# Design review: a minibinder for the H15 domain of histone H1.9

The starting design was a 91-residue minibinder directed at the H15 domain of mouse histone H1.9. All structures and changes in binding described here were computed, and none was measured in the lab.

Target sequence: RKPTMSYVILKTLADKRVHNCVSLATLKKAVSITGYNMTHNTWRFKRVLQNLLDKGMIMHVTCCKGASGSLCLCK

Starting binder sequence: MIRIKLYIDDDHSVEAVYDESLSLEENAKRMLKKVREALRKYGKDELLEIAEEIEENIEKYLKDDVFDVFEKLMEIADDMGYNTGLDVEEN

Modelled complex:
């Protein structure tokens, strides 16, 4: 009934242009809007992000060469 | 010390502390037992069946750490529309 966190994260990133990085706050909000209780799932959200980073599906990107916490799709 | 809190719904949760003297598998089984007891107590029969399958086939789901088995349970619960959650505190 509700998509996985990883799907929501990847879809949110895919919906942006390649050079428009997405903040962690935006990704967390996208997951929350889907129906996840983020006060109960903060650790889980971070774990999902780390797994996507480890798989090479997303990467940290410095938007405007100074923003931290921004992410984008690889390839 | 690693303290794990698994929410089976918005109002009910189960807590366990990772016992470093036990193996990864022993910790996972012990924690799943607590989860199964809570699921039975609150009548969550569909989740209980899934938790039982995961425990019976724990080597299939347990890969890197104890959280792998809970990740699978929660993915299925999310698909069914349950409001599960997982929070971890490390000291």
């Amino acid at each position: 009934r509700k998509p996985t966190m990883s799907y929501v994260i990847l879809k949110t990133l895919a919906d942006k242009r390649v050079h428009n990085c997405v903040s962690l706050a935006t990704l967390k909000k996208a997951v929350s809007i889907t129906g996840y209780n983020m006060t109960h799932n903060t650790w889980r959200f971070k774990r999902v992000l780390q797994n996507l980073l480890d798989k090479g599906m997303i990467m940290h990107v410095t938007c405007c060469k100074g923003a931290s916490g921004s992410l984008c799709l690889c390839k | 010390m690693i303290r794990i809190k698994l929410y089976i719904d918005d109002d009910h949760s189960v807590e366990a502390v990772y016992d470093e003297s036990l193996s990864l598998e022993e910790n996972a089984k012990r924690m799943l037992k607590k989860v199964r007891e809570a699921l039975r107590k609150y009548g969550k029969d569909e989740l209980l069946e899934i938790a039982e399958e995961i425990e019976e086939n724990i080597e299939k789901y347990l890969k890197d750490d104890v959280f792998d088995v809970f990740e699978k349970l929660m993915e299925i619960a999310d698909d069914m529309g349950y409001n599960t959650g997982l929070d971890v505190e490390e000291n």

The binder met the target mainly through its third helix and third strand. Its acidic residues D65, D68 and E71 formed salt bridges with target R47, while its D78 bridged to target K2 and R44 and hydrogen-bonded to target Y36. Binder M74 rested against target R44, and binder F67, L86 and V88 gathered around target W43. The backbone of L86 also bonded to target H40 and N41.

## Around target W43

The first candidate combined binder replacements F67A and V88I, and predicted binding was reduced. Both original side chains had lain against target W43, one from the third helix and one from the third strand. The variant could not be placed reliably, so its contacts were unknown. Removing the aromatic ring at 67 plausibly left the tryptophan less covered, though the larger isoleucine may also have mattered.

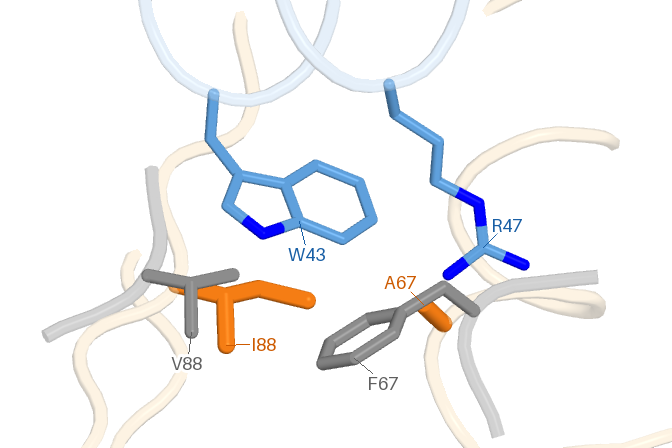
F67A and V88I beside target W43 and R47, with old side chains in gray, new ones in orange and target residues in blue. The close-ups each come from a single predicted structure, whose polar contacts are dashed; the text counts only contacts that most of the models share.

For the G81D and L86Q variant, the modelled strength of binding shrank. Binder G81, in a loop, had only grazed target R1, whereas L86 sat at the heart of the interface. No dependable pose emerged. A polar glutamine may have been a poor substitute for leucine against target W43, but losing the flexible glycine could also have strained the loop.

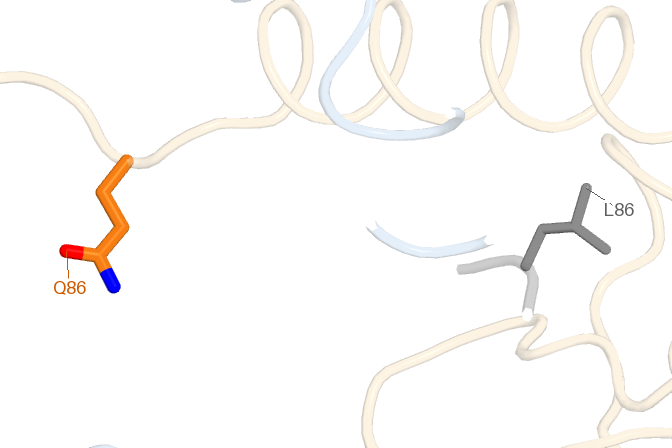
L86Q, with the old binder laid onto the new pose and no target residue near enough to draw.

The candidate carrying M74Y and L86K was expected to bind worse than the starting design. It put a bulky ring where methionine had met target R44, and a positive charge where leucine had met target W43. Its placement was uncertain, but lysine seemed ill suited to a nonpolar contact on an already basic surface.

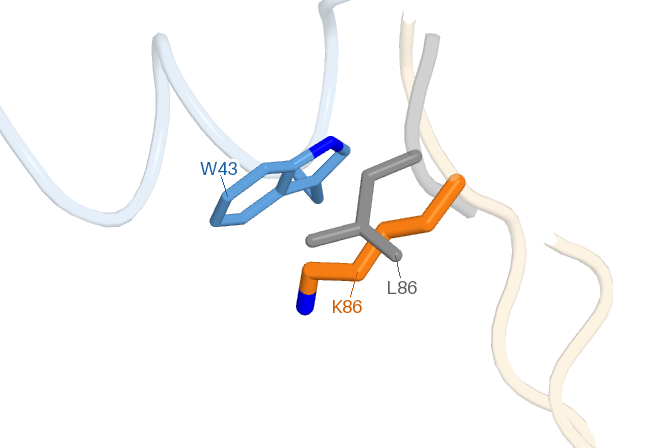
L86K and target W43, with the old binder laid onto the new pose.

## Around target R44

After D78Y and V88M, computed binding was reduced, and the complex had no trustworthy arrangement. Tyrosine could not supply the negative charge that binder D78 had offered target K2 and R44, a likely cost. The effect of lengthening the binder side chain at 88, beside target W43, could not be separated from it.

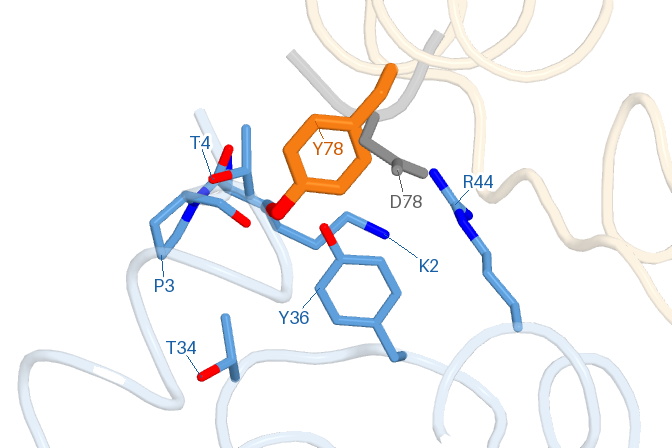
D78Y among target K2, P3, T4, T34, Y36 and R44.

With M74F and V88I, predicted binding weakened. The new contacts could not be established, although a rigid ring might follow the side chain of target R44 less readily than methionine had. V88I had now appeared in two unfavorable candidates, so crowding at target W43 was another possibility.

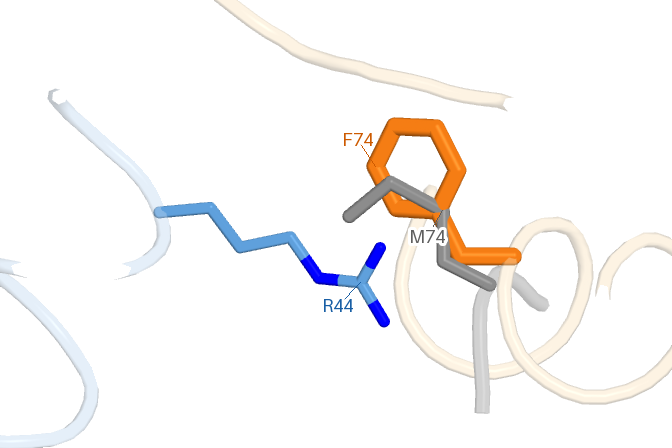
M74F next to target R44.

The R36K and T84A variant was predicted to bind about as well as the starting design, and was not kept. Binder R36, in the first helix, had no stable contact with the target. Binder T84, in a loop, had bonded to target N41 through its backbone, which alanine could in principle also do. That might explain the tolerance, but the pose was too uncertain to confirm it.

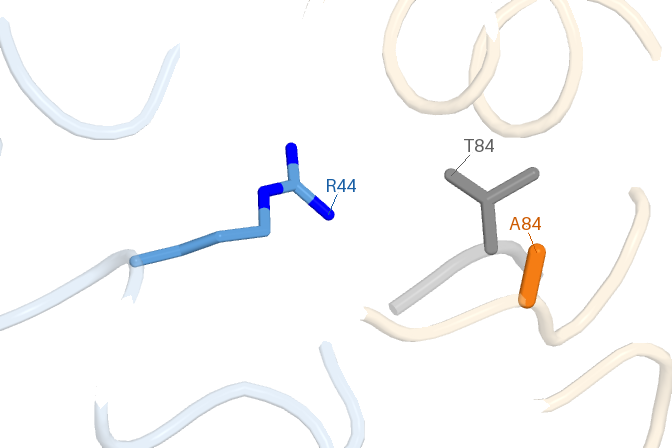
T84A next to target R44.

Modelled binding after M74F and T84S was reduced. No reliable pose showed what became of the original contacts with target R44 and N41. Every candidate with an aromatic residue at binder position 74 had now fared worse, which suggested a poor fit, although each had carried a second replacement.

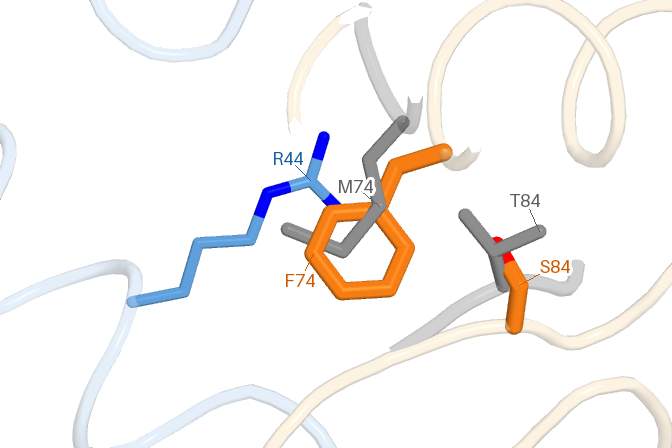
T84S and M74F around target R44.

## The third helix and the target's N-terminal segment

For the D79Q and G81Q variant, the predicted strength of binding persisted, and the starting design remained the best design so far. Binder Q81 settled against target R1, which glycine had only brushed. Binder Q79 kept the aspartate's glancing contact with target R1 and K2 and extended it to T4. Meanwhile, binder D78 lost its packing and salt bridge with target K2, so gains and losses may have cancelled.

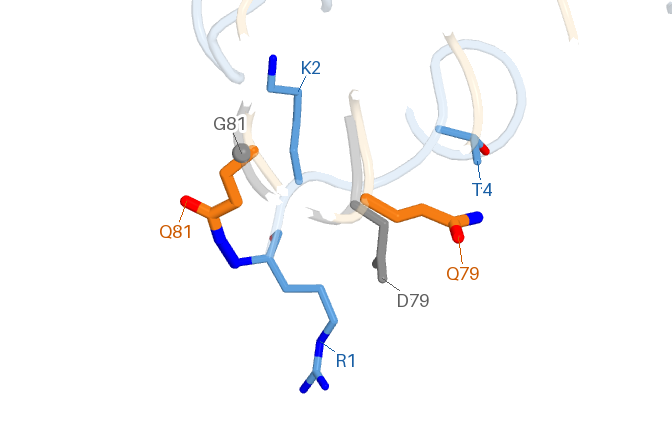
D79Q and G81Q with target R1, K2 and T4.

The candidate with M74L and E75D was expected to bind slightly better. Leucine preserved the packing on target R44, and the shorter acid at 75 formed a salt bridge with that arginine, which glutamate had scarcely touched. Binder N83 lost its hydrogen bond to target K2, perhaps offsetting part of the benefit of a better placed charge. Both replacements were carried forward.

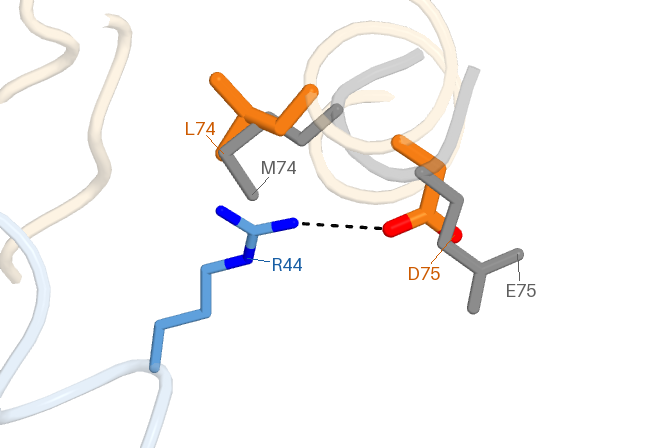
M74L and E75D beside target R44.

After L74D and D79Y, computed binding fell below that of the best design so far. In that design, binder L74 lay against target R44, and binder D79 had come to form a salt bridge with target R1. The variant gave no credible pose. Its result suggested that position 74 needed nonpolar surface more than another charge, that tyrosine fitted poorly at 79, or both.

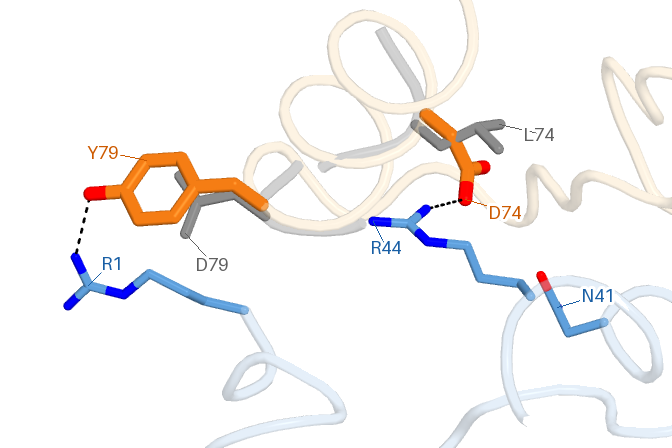
D79Y and L74D with target R1, N41 and R44.

For the V69A and D79E variant, the modelled strength of binding grew, and both replacements were kept. Binder position 69 made no lasting target contact in either form. The longer acid at 79 gave up the salt bridge with target R1 and leaned on target T4, as binder D75 now did too. The third helix may have seated better there, though an indirect contribution from alanine could not be excluded.

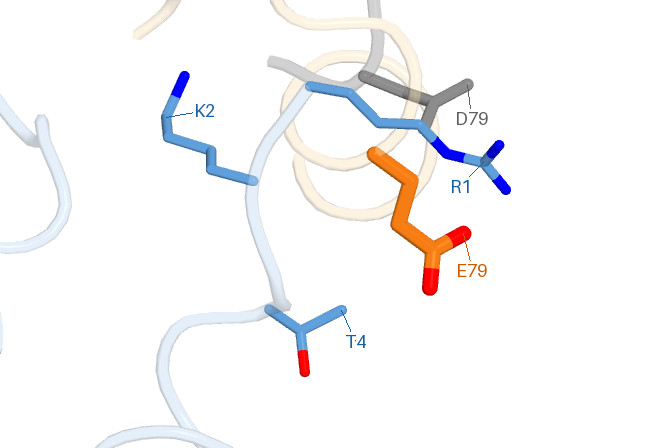
D79E near target R1, K2 and T4.

## The binder strands and the loop around target H40

The F67Y and D87N candidate was predicted to bind better and became the best design so far. Tyrosine retained the ring's packing against target W43 and R47. In the binder's third strand, D87 had only skimmed the target, but N87 hydrogen-bonded to the backbone of target T39, T42 and W43 and pressed against H40 and W43. Unlike a charged aspartate, an asparagine side chain can both donate and accept hydrogen bonds. That offered a plausible explanation, although neither replacement was tested alone.

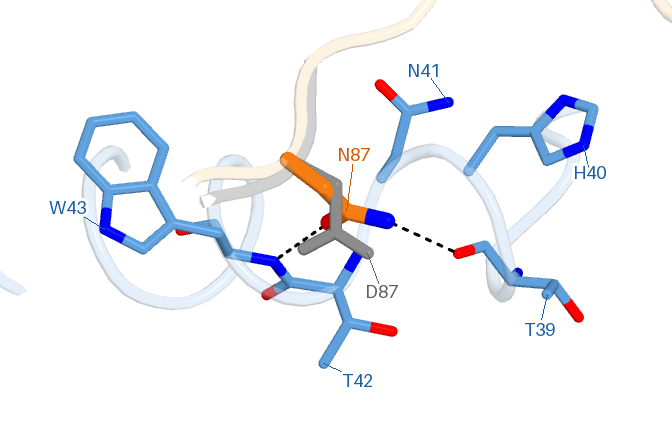
D87N alongside target T39, H40, N41, T42 and W43.

Computed binding after D9E and K41R improved, and both were carried forward. Binder D9, in the first strand, had lightly touched target H40, but E9 held no steady contact. Neither did the lysine or arginine at binder position 41, in the first helix. Binder D10, however, gained packing and a hydrogen bond with target H40, and binder D65 gained packing on target R47. The replaced residues' own contacts did not explain the gain, which may have been indirect.

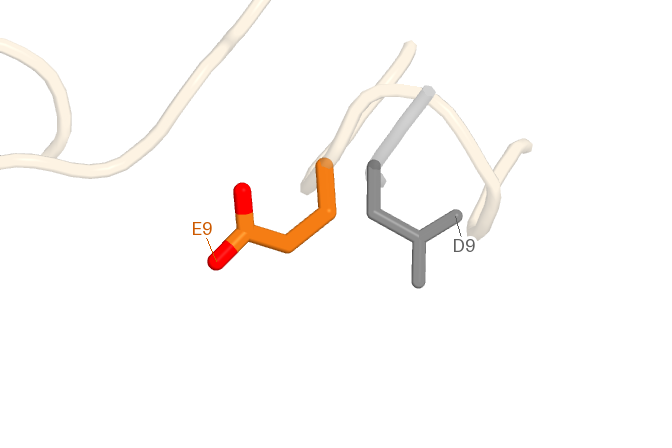
D9E, with no target residue close enough to be drawn.

With Y7G and T84S, the expected strength of binding shrank, and the candidate was set aside. Serine kept the threonine's hydrogen bonds to target N41 and R44, whereas glycine lost the tyrosine's contact with target H40. Hydrogen bonds from binder D10 to target N37 and from binder N87 to the backbone of target H40 also disappeared. The contacts pointed toward the missing ring, and perhaps a loosened first strand, without clearing T84S.

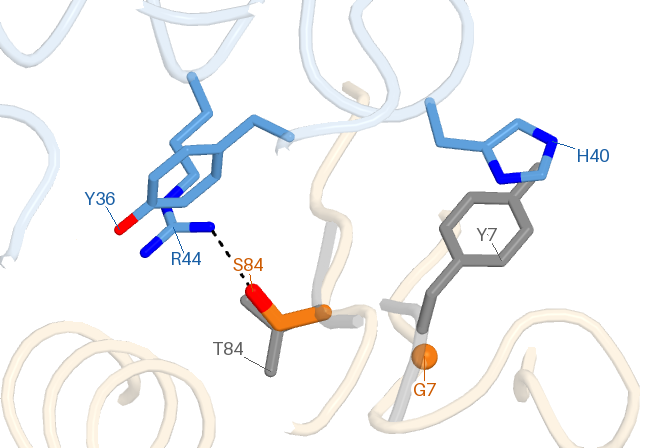
T84S and Y7G with target Y36, H40 and R44.

## The whole interface

The best design overall carried D9E, K41R, F67Y, V69A, M74L, E75D, D79E and D87N. It was predicted to bind far better than the starting design, with a confidently modelled interface.

Final binder sequence: MIRIKLYIEDDHSVEAVYDESLSLEENAKRMLKKVREALRRYGKDELLEIAEEIEENIEKYLKDDVYDAFEKLLDIADEMGYNTGLNVEEN

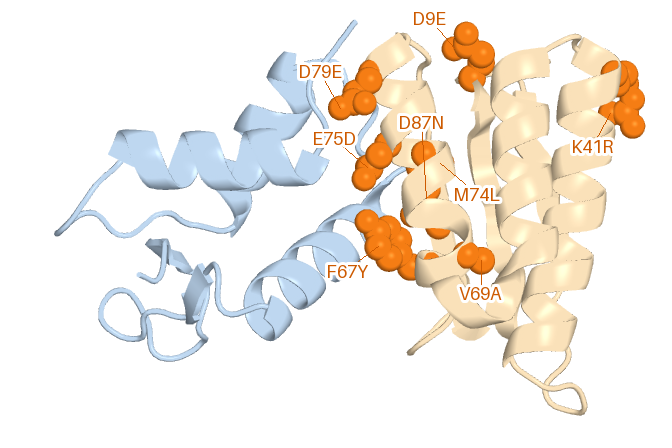
The final complex, with the target in pale blue, the binder in pale orange and side chains that differ from the start as orange spheres.

The predictions favored an acidic binder face against this basic target: D65 and D68 for target R47, D75 for target R44, and D78 for target K2 and R44, with E79 resting on target T4. They favored an aromatic ring at binder position 67 and aliphatic side chains at 86 and 88 around target W43, plus leucine at 74 against target R44. Around target H40, the preferred binder offered the ring of Y7, side-chain hydrogen bonds from D10 and N87, and backbone bonds from T84 and L86.

Because replacements came in pairs, the cautions remained inferences. The predictions argued against stripping the rings from binder positions 7 or 67, placing an aromatic or acidic residue at 74, giving up the acid at 78, or putting a polar or positive side chain at 86.